# Tuning an antibody against Acinetobacter single-stranded DNA-binding protein

The surface this antibody Fv covers spans a helix and neighbouring strands of Acinetobacter single-stranded DNA-binding protein, mixing greasy side chains with charged ones. All structures and outcomes here are computed, so experiments might tell a different story.

Target: MANLNRVTVMGVLGRDPETKQFPNGGSITTFSVATSEHWKDKTTGERKQATEWHRITTNNRLAEIASKYLKKGGKVYIEGSLRTRKWKDQSGSDREVTEIKADELQLL

Starting design: VH: QVQLQESGPGLVAPSQSLSITCTVSGFVSIGRGQNWVRQPPGKGLEWLGMITEDGRTNYNSALKSRLSISKDNSKSQVFLKMNSLHTDDTARYYCARKRATNKTYWGQGTTLTVSS VL: DIVLTQSPASLSASVGETVTITCRASGNIPGPIAWYQQKQGKSPQLLVYYVEFLADGVPSRFSGSGSGTQYSLKINSLQPDDFGSYYCQHSYLVAWTFGGGTKLEIK

Co-folded model of the target and the binder:
């Protein structure tokens, strides 16, 4: 049976991307994208908003594109797959983060 | 290796309907949309529409009243249907799939002639 | 909807010459211009993506540039295999738009 791991998000960058170069010539560019939902509270009539921040990673050529063209406040369209990485922090606590490894990027 | 192959009726009369099948073979790694593009003889490329892996469609606005794109995942097939054919619909019809920003696969295309 | 206008519509050139094909967008596009090459009787092939990056296997004599509404494909030192048609292409989300094409012919 084939597996599927696919994510699409469209939203706004909260900060400029950060790029790291590796000694072997590869690179990674990371950034966060906000998506928001808006609704009206059925009980109070109040307008409500929830924002979700998505961590995006891009590698090599796509990292170069992201670094060159993306800026804080820019609107982007992303396709990719979910990846979880794990590590221990300085206090010894287990940490993990789920990121979107992008394979498609469009500035909007 | 991904391969795309179009098959269709070849010749159809005006006012009739077109149905063209794109068969996808090989490993397809993707959640990417399957696109249809046509090219009249001696003319340029015209995007017709696409279907996503989860079945949502998007069509060229100039043609959307006549177009329907559907798929059968169990057969790895995508279908283009076009109603109310005119002689101007004579073209080579391609299916195409974007694998990544830097890679797009195209079929060889199939020729449709609309003639009485 | 964005319209892409290519110029020239056709162009005659000799082997060894350098040519430039232009693509004008009807409004600003922030970067996902691609260029396709189509040789006579063949399917289109991706040549350049994201304005300036060459697809795998494309010789370095091809280069793309541009921003805003103006984009160009430059072919240095034309080879016999370069003759054919060239299309610029823009993607917006899932929708594709092609330019009208430029036919490059042997002089």
């Amino acid at each position: 049976m084939a597996n599927l791991n696919r994510v699409t998000v469209m939203g706004v960058l909260g900060r400029d991307p950060e790029t790291k170069q590796f000694p072997n010539g590869g690179s990674i560019t990371t950034f966060s994208v906000a998506t928001s939902e808006h609704w009206k509270d059925k009980t109070t009539g109040e307008r409500k908003q929830a924002t979700e921040w998505h961590r995006i990673t891009t590698n090599n050529r796509l990292a170069e594109i992201a670094s060159k063209y993306l800026k804080k406040g820019g609107k982007v369209y992303i396709e990719g797959s979910l990846r979880t990485r794990k590590w221990k922090d300085q206090s010894g606590s287990d940490r993990e983060v789920t990121e979107i490894k992008a394979d498609e990027l469009q500035l909007l | 290796q991904v391969q795309l192959q179009e098959s269709g009726p070849g010749l159809v009369a005006p006012s009739q309907s077109l149905s063209i099948t794109c068969t996808v073979s090989g490993f397809v790694s993707i959640g990417r949309g399957q696109n249809w593009v046509r090219q009249p003889p001696g003319k340029g490329l015209e995007w017709l529409g696409m279907i996503t892996e989860d079945g949502r469609t998007n069509y060229n606005s100039a043609l959307k009243s006549r177009l329907s794109i559907s798929k059968d995942n169990s057969k790895s097939q995508v279908f283009l249907k076009m109603n109310s054919l005119h002689t101007d619909d004579t073209a080579r019809y391609y299916c195409a799939r974007k694998r990544a920003t830097n890679k797009t696969y195209w079929g060889q295309g199939t020729t449709l002639t609309v003639s009485s | 909807d964005i319209v892409l206008t290519q110029s020239p519509a056709s162009l005659s050139a000799s082997v060894g010459e350098t040519v430039t094909i232009t693509c004008r967008a009807s409004g600003n596009i922030p970067g996902p211009i691609a260029w396709y090459q189509q040789k006579q009787g063949k399917s289109p092939q991706l040549l350049v993506y994201y304005v300036e990056f060459l697809a795998d296997g494309v010789p370095s004599r091809f280069s793309g540039s541009g921003s805003g509404t103006q984009y160009s494909l430059k072919i240095n030192s034309l080879q016999p295999d370069d003759f054919g048609s060239y299309y610029c292409q823009h993607s917006y989300l899932v929708a594709w738009t092609f330019g009208g094409g430029t036919k490059l012919e042997i002089k």

Antibody residues carry a VH or VL tag and are numbered sequentially along each chain; untagged residues are the target's. Each mutant is built on and compared with the template, the best design so far.

1. Does VH E53D/K98Y with VL Y50I make the antibody stickier? VH E53 rests against L4, and VH K98 forms a salt bridge with E104. VL Y50 contacts I65, Y69, L105 and L107, hydrogen bonding to the backbone of both leucines. No, it is predicted to be far less sticky, with no reliable pose. Losing the charge pair or the tyrosine could be responsible.

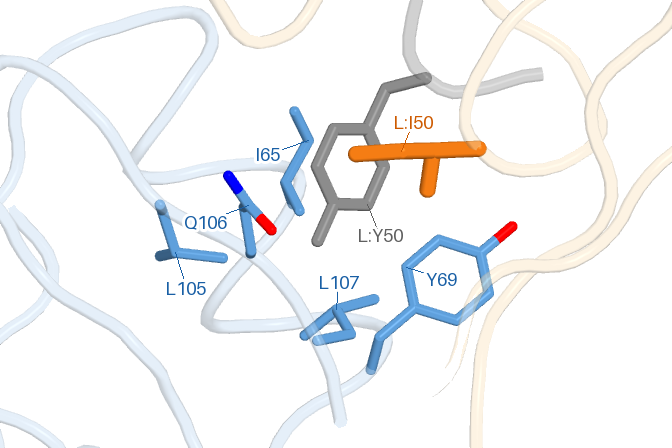
VL Y50I near I65, Y69, L105 and L107, with the old side chain gray, the new one orange and target residues blue. Dashes in these pictures mark polar contacts in a single prediction; the text follows the consensus of the predictions, so the two can differ.

2. What's the verdict on VH T101G with VL F53V/S91A? VH T101 hydrogen bonds to E104 and the D103 backbone, VL F53 lies against R61 and I65, and VL S91 grazes Q106. Very unfavourable: predicted binding is much weaker and the placement uncertain. All three side chains shrink, plausibly giving up both hydrogen bonding and packing.

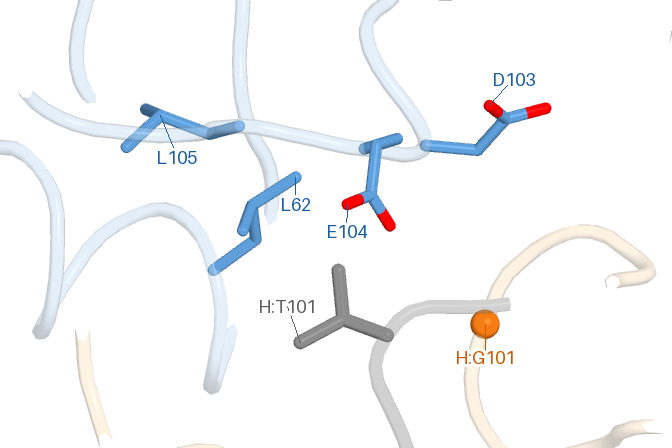
VH T101G beside L62, D103, E104 and L105.

3. Any binding penalty from VL Y50L alone? This is the tyrosine reaching between the helix and the L105 strand. Yes, a large predicted penalty, and no convincing complex emerges. Leucine is greasy too, so the position probably needs more than that: the ring's breadth, the hydroxyl's reach to the backbone, or both.

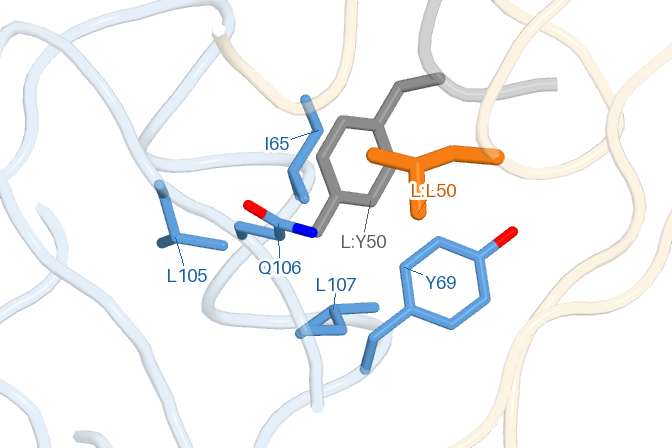
VL Y50L among I65, Y69, L105 and L107.

4. Is VH T101N with VL Y50L/F53W likely to harm binding? The old residues hold D103 and E104, the helix-strand junction, and R61 and I65, respectively. Yes, likely very harmful, with no trustworthy docking. VL Y50L does comparable damage alone, so we learn little about its companions.

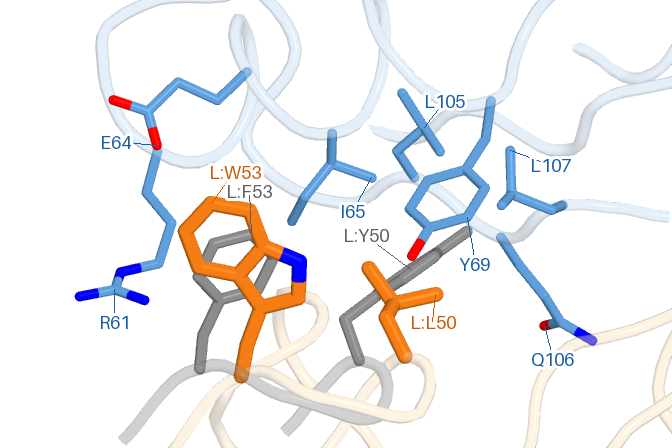
VL Y50L/F53W near R61, I65, Y69 and L105.

5. Does VL S91H/L93N/A95S give a stickier antibody? VL L93 nestles against M10, Y77 and L108, with its backbone bonded to Q106. VL S91 skims Q106, and VL A95 has no lasting contact. No, predicted binding falls sharply and the pose is unresolved. Polar asparagine may suit that greasy patch poorly, or histidine may crowd the interface.

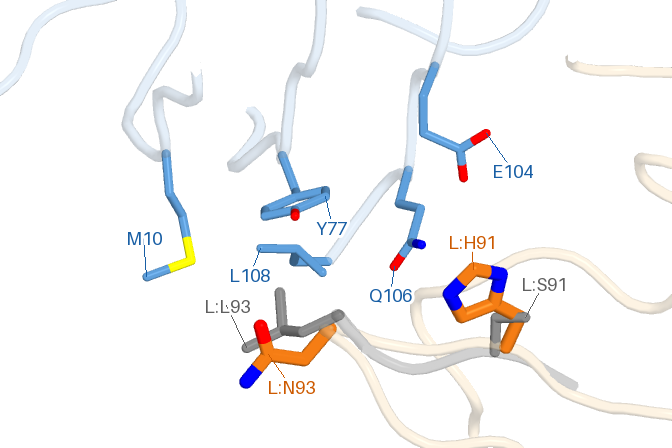
VL S91H/L93N laid onto the template's pose, near M10, Y77, Q106 and L108.

6. How does VH K98S fare? The lysine pairs with E104. Unfavourably, with weaker predicted binding. Serine makes no stable contact, and VH T101 loses its bond to the D103 backbone, although VL Y49 gains one to R61. The salt bridge appears to be worth keeping, and may also steady its loop.

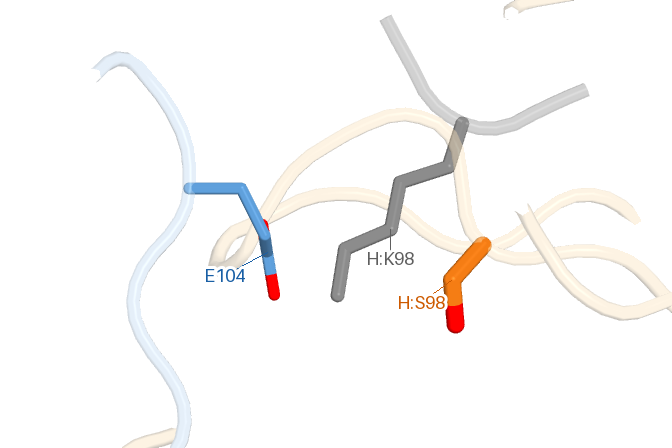
VH K98S opposite E104.

7. Is there a cost to VL Y50L/F53L/L93Q? The two aromatics cover the helix, while VL L93 covers M10, Y77 and L108. Yes, a steep predicted cost, with no dependable binding mode. VL Y50L could account for it alone, leaving the other changes unjudged.

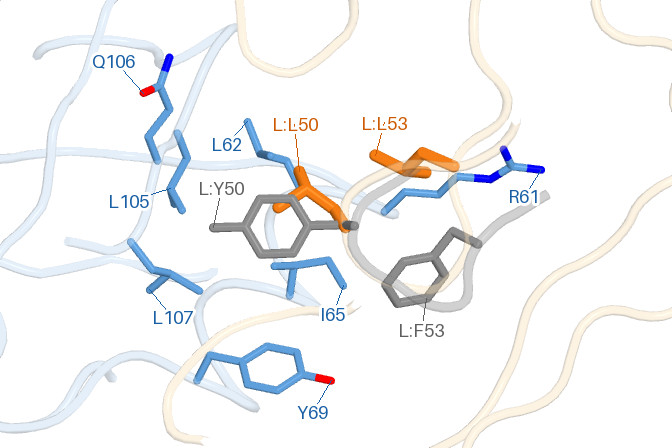
VL Y50L/F53L near R61, I65, Y69 and L105.

8. Is VL P30Y likely to hurt binding? The proline sits against L107 and L108. No, it is likely beneficial, and this mutant becomes the template. Tyrosine contacts L107, though no longer L108 in this model, so the contacts don't explain the gain. A broad ring may simply cover leucine better.

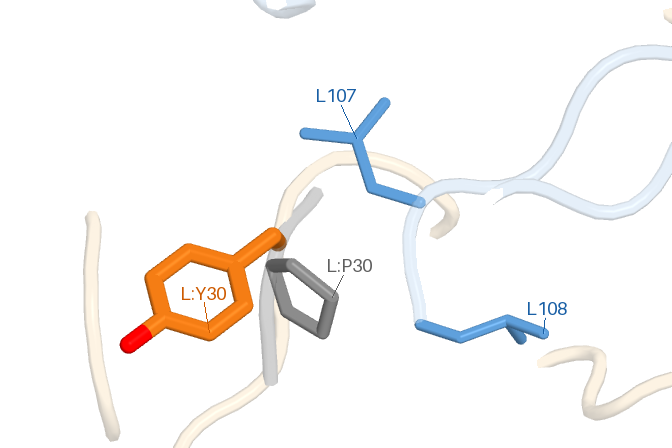
VL P30Y next to L107 and L108.

9. Does VH R99L make it stickier? The arginine has no consistent contact with the target. No, it is predicted to be about equally sticky, so the template stays. Leucine only brushes D103, which fits a position at the margin of the interface.

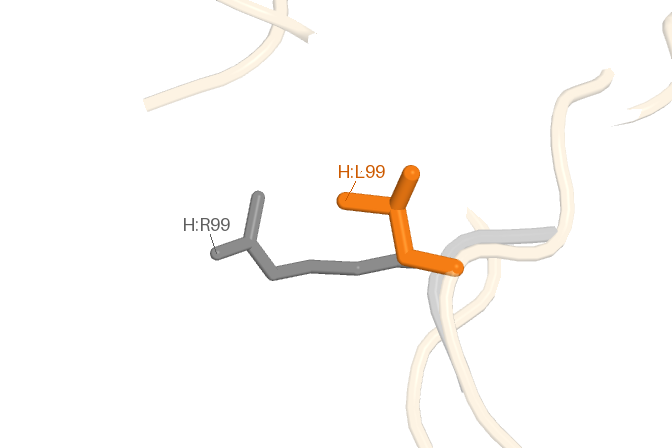
VH R99L, with no target residue close enough to be drawn.

10. What's the verdict on VH R99L with VL F53Y/V94F? VH R99 is still idle, VL F53 now lies along R61, E64 and I65, and VL V94 just reaches Y77. Neutral: predicted binding is essentially unchanged, and we keep the template. VL F94 settles against Y77, VL Y53 retains R61 and I65, and VH K98 and VH T101 add contacts. However, VL Y49 leaves R61 and VL E52 loses its hydrogen bond to Y69, so gains and losses may cancel.

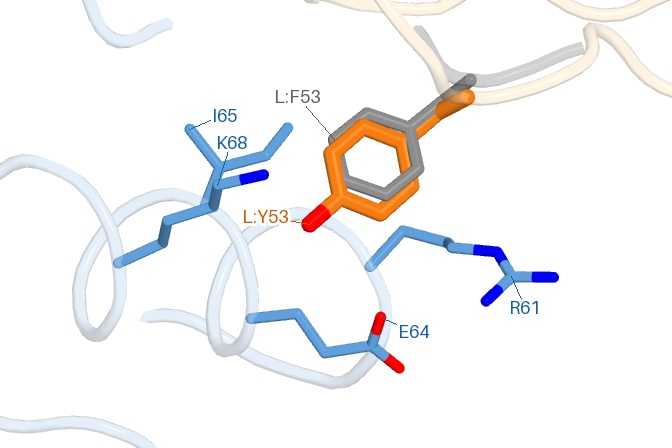
VL F53Y beside R61, E64, I65 and K68.

11. Any penalty from VH G31N/E53F with VL F53Y? VH G31 makes no regular contact, VH E53 only skims L4, and VL F53 lines the helix. None; it's a predicted bonus, and we have a new template. VH F53 lies against L4 and R6, which VH N31 touches lightly, and VL Y53 keeps R61 and I65. Meanwhile VL Y50 slips off L107, and VL E52 drops its bond to Y69. The new VH ring is a plausible source of the gain, but it is never tested alone.

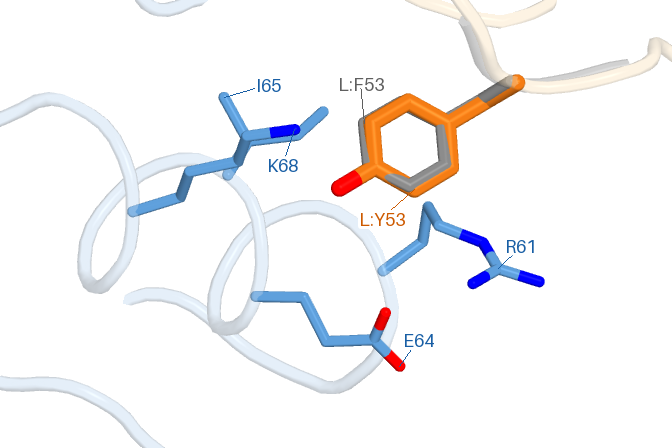
VL F53Y alongside R61, E64, I65 and K68.

12. Should we expect harm from VL Y50R? Here the tyrosine contacts I65, Y69 and L105 and bonds to the L105 backbone. Yes, severe harm is expected, and no credible pose is found. Arginine can donate hydrogen bonds, but a flexible, charged chain seems a poor substitute for a ring in this greasy spot.

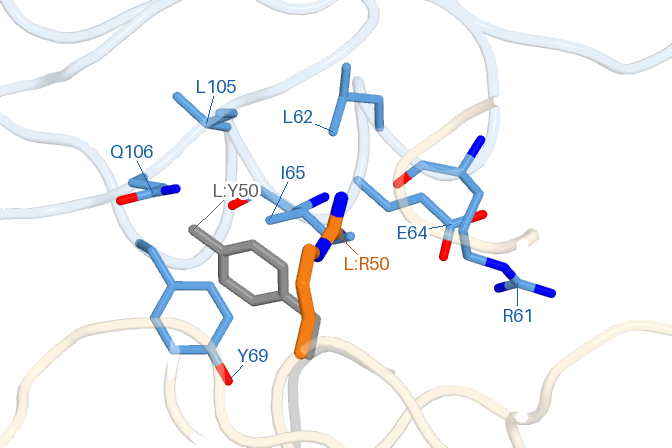
VL Y50R laid onto the template's pose, near I65, Y69 and L105.

13. Does VH F53L with VL Y50N/S91I add stickiness? VH F53 covers L4 and R6, VL Y50 links helix and strand, and VL S91 grazes Q106. No, the model makes it far less sticky. VH L53 and VL I91 keep the same partners, but VL N50 retains only I65. Losing Y69 and L105 is the likeliest cause, in line with the other replacements of this tyrosine.

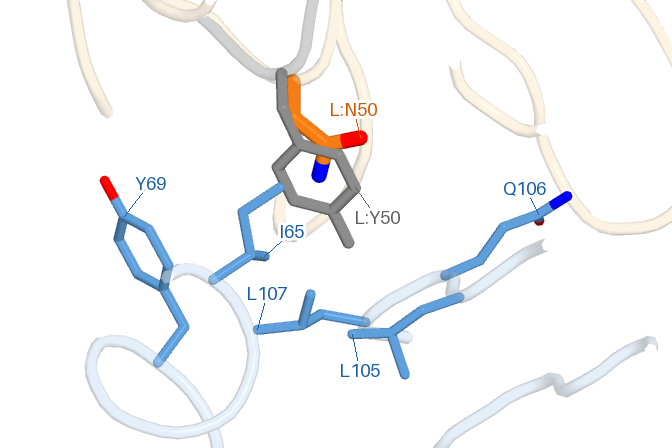
VL Y50N among I65, Y69, L105 and L107.

14. What about VH R99L with VL V51A/V94F? VH R99 has no settled partner, while the valines lightly touch Y69 and Y77, respectively. Favourable: predicted binding improves, and this becomes the template. VL F94 rests on Y77, VH L99 brushes R6 and D103, and VL A51 makes no firm contact. VH F53 picks up T8, while VH T101 gains L62 and trades a backbone partner, D103 for L105. Two of these changes were in neutral mutant 10, so the difference may lie in VL V51A or the altered background.

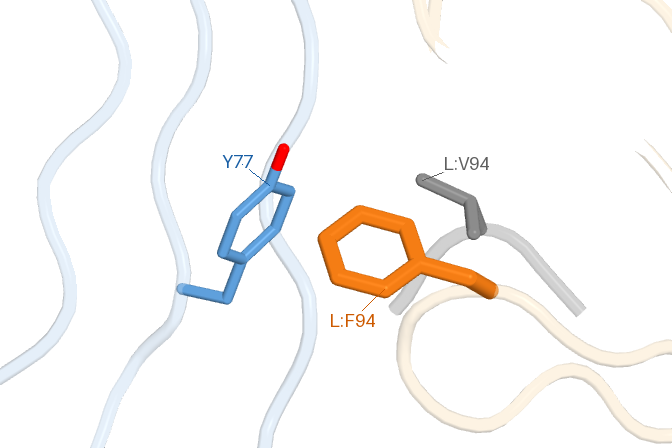
VL V94F beside Y77.

15. Any binding penalty from VL E52W? The glutamate forms a salt bridge with K68. Yes, a predicted penalty, so the template stands. Tryptophan hardly reaches K68, suggesting that bulk cannot replace the complementary charge.

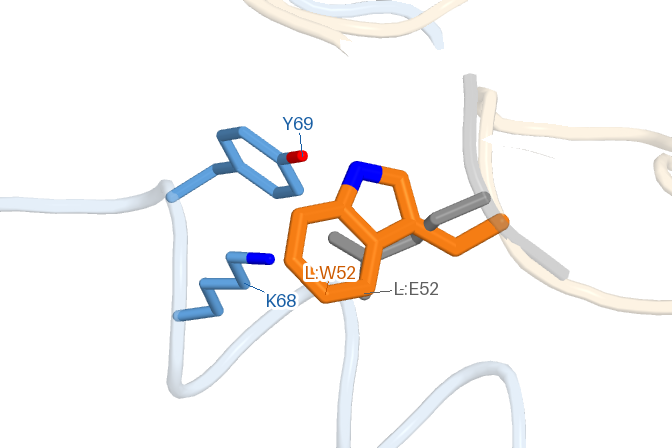
VL E52W near K68 and Y69.

The best design overall is mutant 14, carrying VH G31N/E53F/R99L and VL P30Y/V51A/F53Y/V94F. Its interface is modelled with confidence, and its predicted binding is far better than at the start.

Final design: VH: QVQLQESGPGLVAPSQSLSITCTVSGFVSINRGQNWVRQPPGKGLEWLGMITFDGRTNYNSALKSRLSISKDNSKSQVFLKMNSLHTDDTARYYCARKLATNKTYWGQGTTLTVSS VL: DIVLTQSPASLSASVGETVTITCRASGNIYGPIAWYQQKQGKSPQLLVYYAEYLADGVPSRFSGSGSGTQYSLKINSLQPDDFGSYYCQHSYLFAWTFGGGTKLEIK

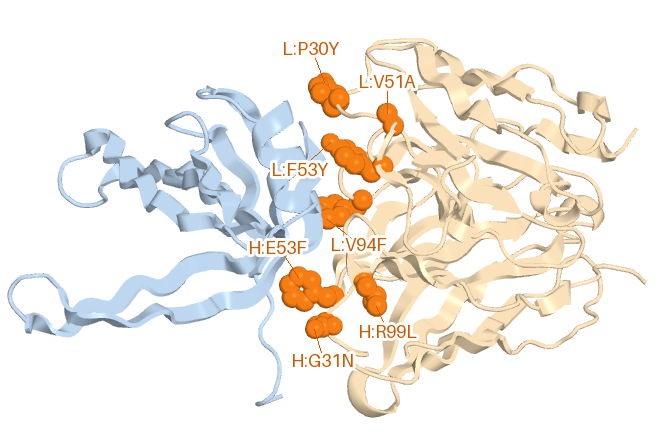
The final complex, with the target pale blue, the antibody pale orange and side chains that differ from the start as orange spheres.

So what does this target want? Above all, the predictions favor tyrosine at VL 50, packed against I65 and Y69 and bonded to the L105 backbone. They also favor matched charges, with VH K98 facing E104 and VL E52 facing K68. Hydrogen bonding from VH T101 along D103 to L105, and a greasy VL L93 against Y77 and L108, look worth preserving, though both are only changed in combinations.

Around that core, the predictions favor aromatic rings: VL Y30 on L107 and L108, VH F53 on R6 and T8, VL Y53 along the helix and VL F94 on Y77. Only VL Y30 is shown to help on its own. Avoid aliphatic, small polar or charged replacements for VL Y50, and avoid giving up either the E104 or the K68 salt bridge, even for a bigger ring.